Interviewer: The target is the terminal repeat-encoded protein, or possibly one domain of it: MDNIKGIIVTTTCANFKEGGILIINKDLTSLPLEEALERIEIGLETNSNIKLPHKDNKGYSIILPSSIVGYDVHIEEEEL

The starting design is a 77-residue minibinder: SEQVMKDFRALREIMSDESGRDTAIYLRDKYQMAFNARAAIYNALGEGAAAHGVTLESLEMLQDMIDLLDEFIAENS

Computed backbone of the complex, before any changes:
Amino acid sequence: MDNIKGIIVTTTCANFKEGGILIINKDLTSLPLEEALERIEIGLETNSNIKLPHKDNKGYSIILPSSIVGYDVHIEEEEL
Amino acid sequence: SEQVMKDFRALREIMSDESGRDTAIYLRDKYQMAFNARAAIYNALGEGAAAHGVTLESLEMLQDMIDLLDEFIAENS
Repeated sequence: MDNIKGIIVTTTCANFKEGGILIINKDLTSLPLEEALERIEIGLETNSNIKLPHKDNKGYSIILPSSIVGYDVHIEEEEL
Repeated sequence: SEQVMKDFRALREIMSDESGRDTAIYLRDKYQMAFNARAAIYNALGEGAAAHGVTLESLEMLQDMIDLLDEFIAENS
């Protein structure tokens, strides 16, 4: 759980130019990916918009919880 | 396209470990499901699907990603 490599969000929404799949990794957001996952989970639980600051901290990606079909968390296989 | 290659490089980082082939198969399935769902909208509405963010270009991008994942899977089989 602690070493997240990426989070792949599948949406039904036209908000994503790549056909509704958003790849959340170290190049998308300045957040540690564990915090990004927590925001996704809280947003889904509370039906609140999910804000992820951009890598450069000059903007946000906003994901509507109602648009999320599912998400997958990819974790490093081996810590040691 | 440039965006497709950028996304694929990000996926390769996710697929970089010993389980990478299995991960790629799983991700390919996710992209195929997204393609199928959006293709159904496009088939129903034609050019009107653009109001829902479904364009021929977006379908082509999904297909390109599927093709790249298929190549990765084949290379690692």

What does the site look like?

Designer: It is mostly strands and loops. The target's strands carry hydrophobic I8, I21, I23 and V69 alongside K5, D72 and H74, while a helical stretch at C13 leads into a loop containing K17, E18, G19 and G20. All structures and effects here are a model's predictions, unverified by measurement. The starting design, our first reference, has no reliable placement on the target.

Interviewer: Is the binder's L27W/R38L/L62N variant predicted to bind more strongly?

Designer: No, it appears to bind more weakly. Helix 2 gains hydrophobic bulk and loses a charge, while helix 4 trades a leucine for a polar amide. Neither design docks convincingly, so contacts cannot say why.

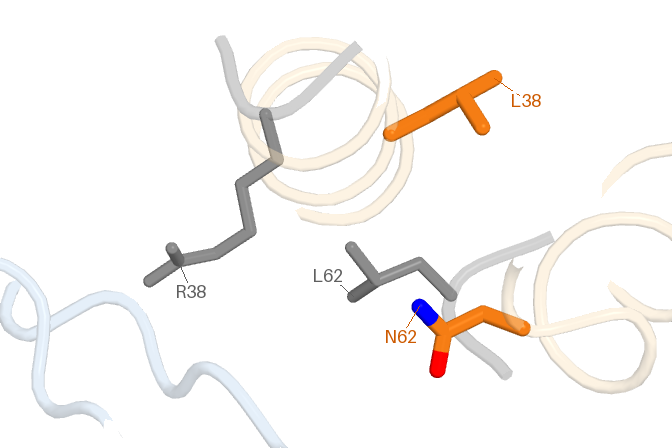
R38L and L62N, with the reference laid onto the variant's pose, show old side chains in gray and new in orange; target residues, blue in close-ups, are too distant to draw. Here and below, any dashes link polar atoms that lie close in one sampled model; a bond that most other predictions lack is treated as absent in the text.

Interviewer: Is I14H/A34I/M61H likely to strengthen binding?

Designer: No, it probably weakens it. Histidines replace hydrophobic residues in helices 1 and 4, and helix 2 gains a branched side chain. The placement stays uncertain.

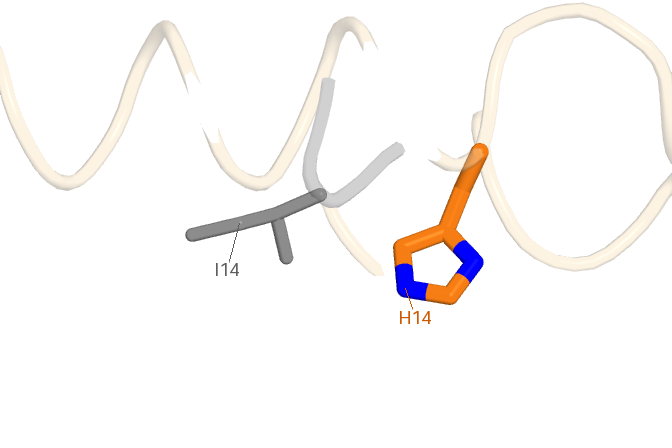
I14H is shown with the reference laid onto the variant's pose and no target residue nearby.

Interviewer: Does L11W/K30Y/Y31F bind more tightly than the reference in the model?

Designer: No, it is modelled to bind less tightly. It adds aromatic rings to helices 1 and 2 and removes a positive charge, without settling on the target.

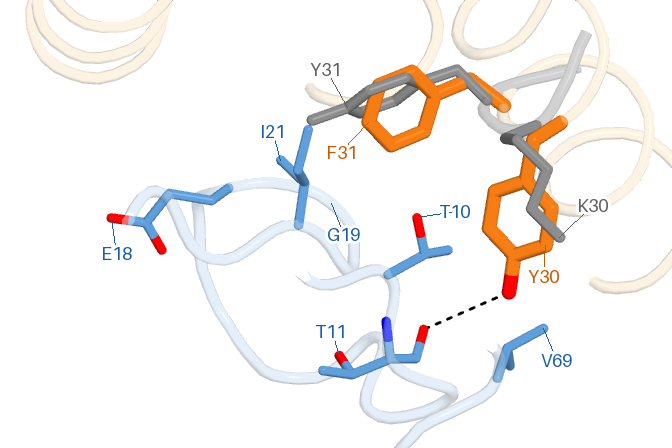
K30Y and Y31F appear near target T10, I21 and V69, with the reference laid onto the variant's pose.

Interviewer: Is I14Y/Y26H expected to be a better binder than the reference?

Designer: No, it is predicted to be poorer. Helix 1 gains a tyrosine and helix 2 exchanges one for a smaller ring, but there is no dependable interface to interpret.

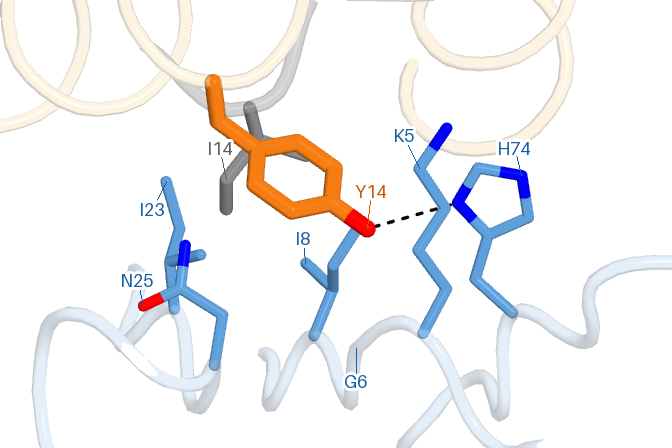
I14Y appears near target K5, I8 and H74, with the reference laid onto the variant's pose.

Interviewer: Does Y31M damage predicted binding?

Designer: Yes, binding likely suffers. A flexible side chain replaces a ring in helix 2. This single mutation suggests tyrosine is preferable there, though the uncertain docking hides the reason.

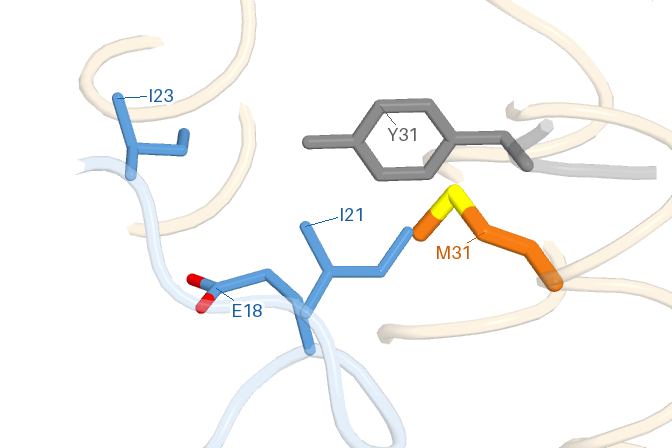
Y31M is shown with target E18, I21 and I23.

Interviewer: Is S16Y/E18H/H52M predicted to bind more strongly?

Designer: No, it appears weaker. Two rings enter the binder's loop after helix 1 and methionine enters helix 3, again without a trustworthy pose.

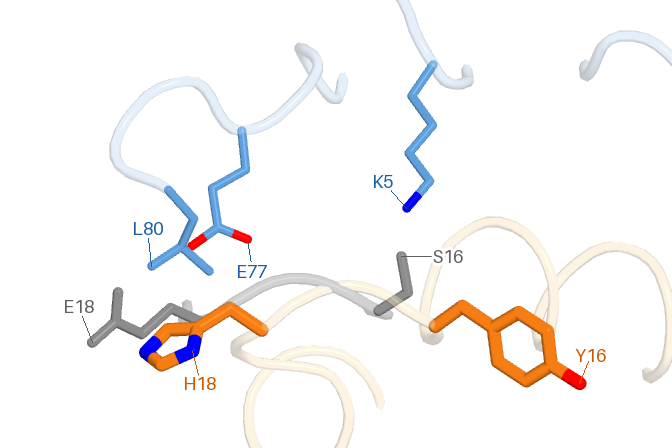
S16Y and E18H are shown with target K5, E77 and L80.

Interviewer: Is G53V likely to strengthen binding?

Designer: No, it is probably neutral. Valine restricts the backbone more than glycine, but this loop mutation leaves docking unresolved and is not kept.

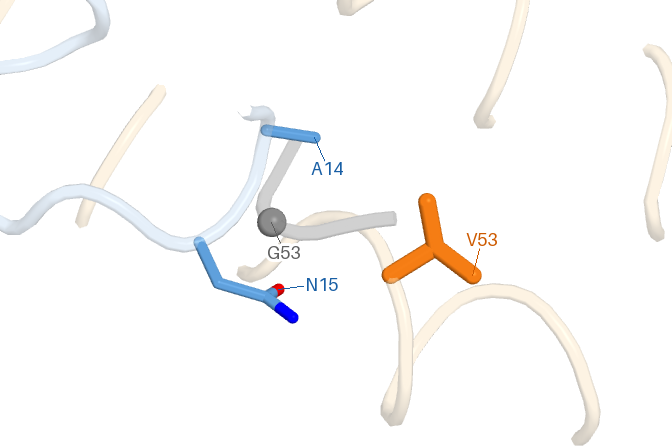
G53V is shown with target A14 and N15.

Interviewer: Should A10Y/M61E/A74E bind more tightly than the reference?

Designer: No, less tightly, the model predicts. Helix 1 gains a large ring and helix 4 two negative charges, with no clear contacts to explain the decline. The starting design remains the reference.

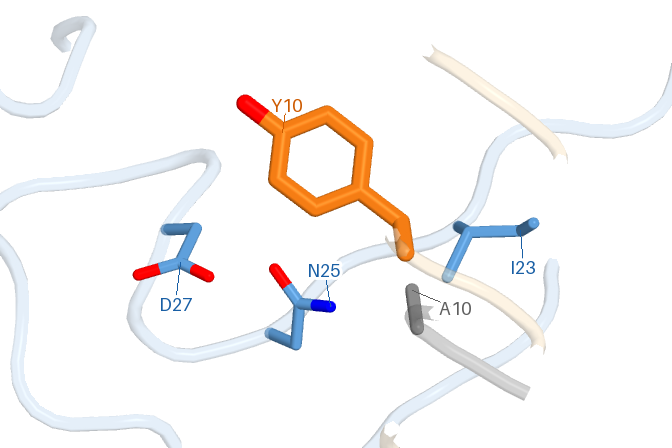
A10Y is shown with target I23, N25 and D27.

Interviewer: Is Q3E/M33R/S58T expected to be a better binder?

Designer: Yes, it is predicted to be better, and it takes up a definite pose. Yet binder E3 in helix 1 and R33 in helix 2 make no consistent target contact, and T58 in helix 4 only grazes target E18 and G19. Those contacts do not explain the gain, and no single mutation can claim it. All three enter the new reference.

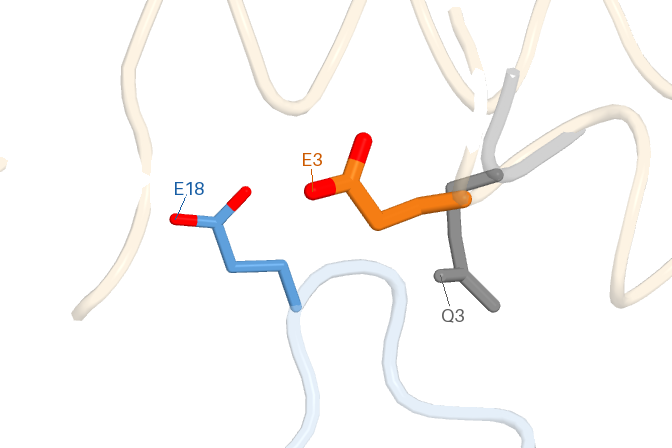
Q3E is shown with target E18.

Interviewer: Does K30R damage the modelled interface?

Designer: Yes, binding likely suffers greatly. Binder K30, in helix 2, forms a salt bridge with target D72, and with arginine the binder loses its defined pose. The charge is unchanged, so I infer that the broader guanidinium group fits this spot poorly. Lysine stays.

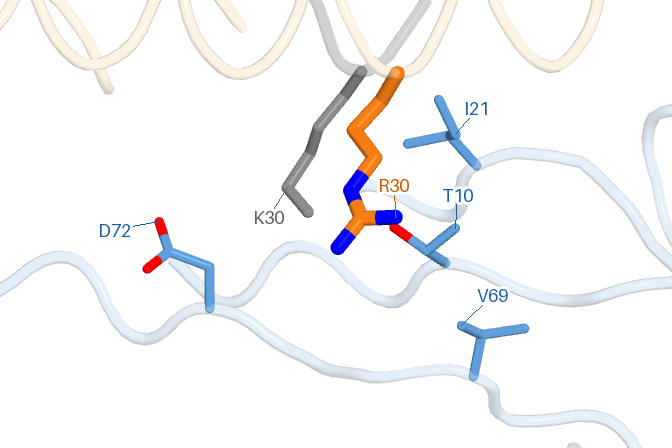
K30R is shown with target T10, I21, V69 and D72.

Interviewer: Is D7N/S16P predicted to bind more strongly?

Designer: Yes, it appears to bind far more strongly. Binder position 7, in helix 1, gives up a salt bridge with target K17 but still rests against target I23. Loop position 16 has no lasting target contact as serine or proline.

The binder also shifts. Its L11, I14 and M15 gain packing against target I8, K5 and H74, respectively. Target K5 loses a hydrogen bond to binder I14's backbone and a salt bridge with binder D17, and binder Y26 stops packing against target D72. Proline may stiffen the loop, and the new packing may outweigh the lost polar contacts, but the mutations' effects cannot be separated. Both join the reference.

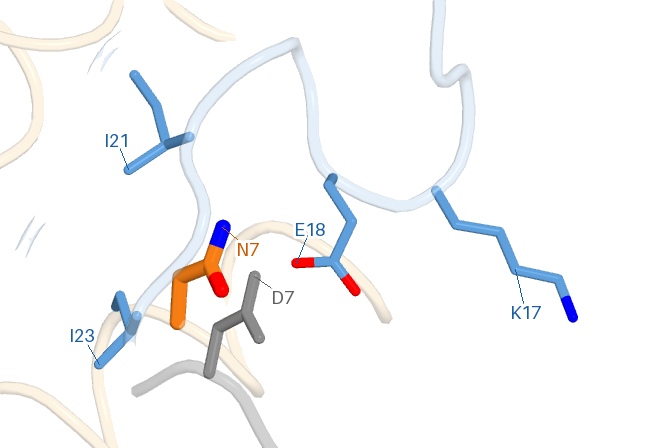
D7N is shown with target K17, E18, I21 and I23.

Interviewer: Is E57S/L62F likely to strengthen binding?

Designer: No, it probably weakens it. Both sit in helix 4, where position 57 makes no stable target contact either way. Binder L62 lies against target G19, and phenylalanine reaches G20 as well. That wider contact does not explain the loss; the ring may suit the glycine loop poorly, or removing the glutamate may matter. Neither mutation is kept.

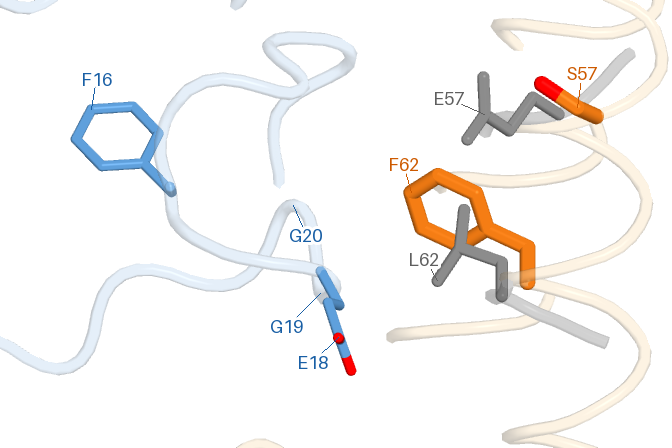
E57S and L62F are shown with target F16, E18, G19 and G20.

Interviewer: Should E3Q/K30Q bind more tightly than the reference?

Designer: No, it is predicted to bind far less tightly. Binder position 3 keeps touching target K17 and adds E18. Position 30 stays against target I21 but exchanges its salt bridge with D72 for a hydrogen bond to T10. Losing that bridge is a plausible cause, although E3Q could contribute. The reference stands.

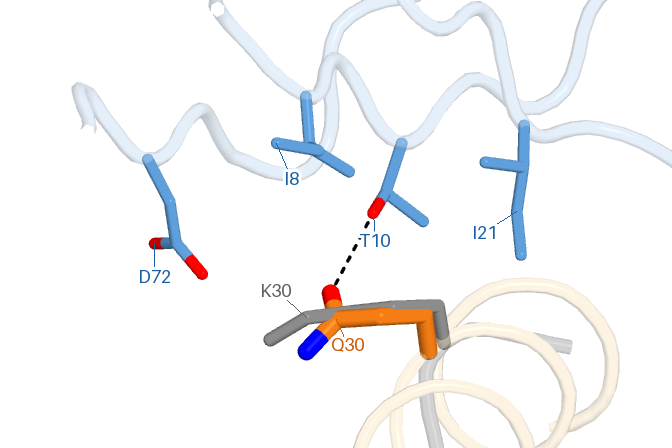
K30Q is shown with target I8, T10, I21 and D72.

Interviewer: Is R38S expected to be a better binder?

Designer: Yes, it is predicted to be better, and becomes the reference. In helix 2, arginine leans on target T12, whereas serine hydrogen-bonds to the backbone of target C13. Binder A34 now meets target G20, and binder T58 and L62 reach C13, while binder Y31 leaves target G19. The short polar side chain probably lets helices 2 and 4 sit closer to the target.

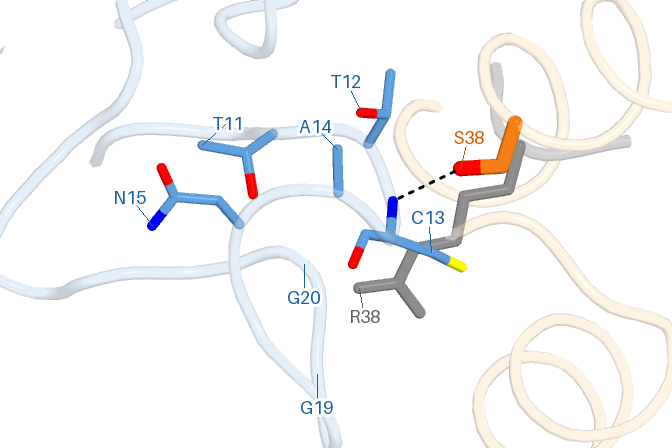
R38S is shown with target T12, C13, G19 and G20.

Interviewer: Does E13P/Y26S/M61S damage the modelled interface?

Designer: Yes, binding likely suffers badly, and docking becomes uncertain. In the reference, binder Y26 in helix 2 packs against target I8 and H74 and hydrogen-bonds to D72 and H74, while binder M61 in helix 4 touches target K17. Serines are probably too short for those roles. E13P removes a negative charge near target D27, but proline may disrupt helix 1. Any of these could contribute, and none is kept.

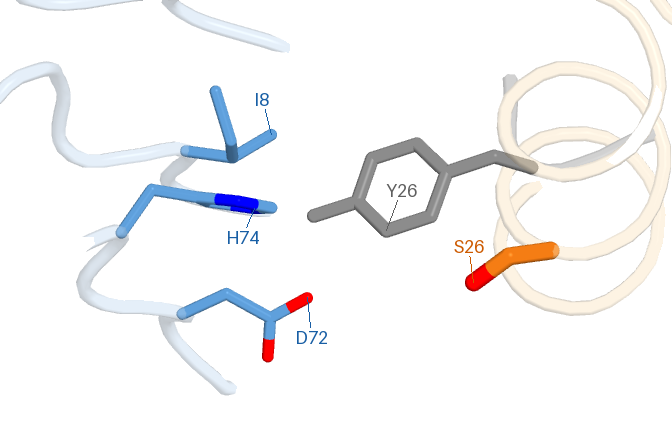
Y26S appears with target I8, D72 and H74, with the variant laid onto the reference's pose.

Interviewer: Is N7D/K30R/S38R predicted to bind more strongly?

Designer: No, it appears far weaker and has no settled pose. The mutated residues supply the reference's packing against target I23 and I21, its salt bridge to D72 and its hydrogen bond to C13. Arginine at either 30 or 38 is unfavorable in the earlier single comparisons, but each mutation's share here is unknown.

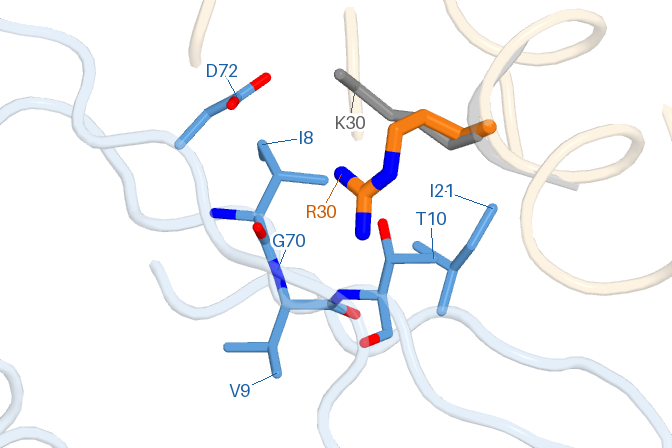
K30R appears with target T10, I21 and D72, with the variant laid onto the reference's pose.

Interviewer: Which design comes out best overall?

Designer: The one carrying Q3E/D7N/S16P/M33R/R38S/S58T, which has a confidently modelled interface and is predicted to bind far better than the start: SEEVMKNFRALREIMPDESGRDTAIYLRDKYQRAFNASAAIYNALGEGAAAHGVTLETLEMLQDMIDLLDEFIAENS

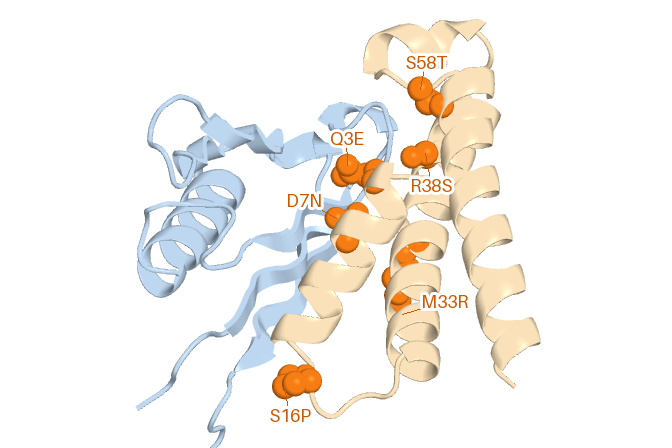
The final complex shows the target in pale blue and the binder in pale orange, with side chains that differ from the start as orange spheres.

Interviewer: What does this target want from a binder?

Designer: The predictions most clearly favor lysine at binder position 30, paired with target D72, and a small hydrogen-bonding residue at 38, facing the backbone of target C13. Tyrosine is preferred to methionine at 31, which ends up against target I21.

Other roles rest on modelled contacts and combined mutations. The binder's neutral N7 and hydrophobic A10, L11, I14 and M15 cover the target's strands around I8, I23 and H74, while binder Y26 supplies both a ring and hydrogen bonds. In helix 4, T58 and the nonaromatic M61, L62 and M65 lie along target C13, K17 and G19.

The predictions argue against arginine at 30 or 38 and, less directly, against neutralizing 30, shrinking 26, enlarging 62 or putting proline inside helix 1. They favor side chains that fit closely, since matching a charge or adding a contact is not always enough.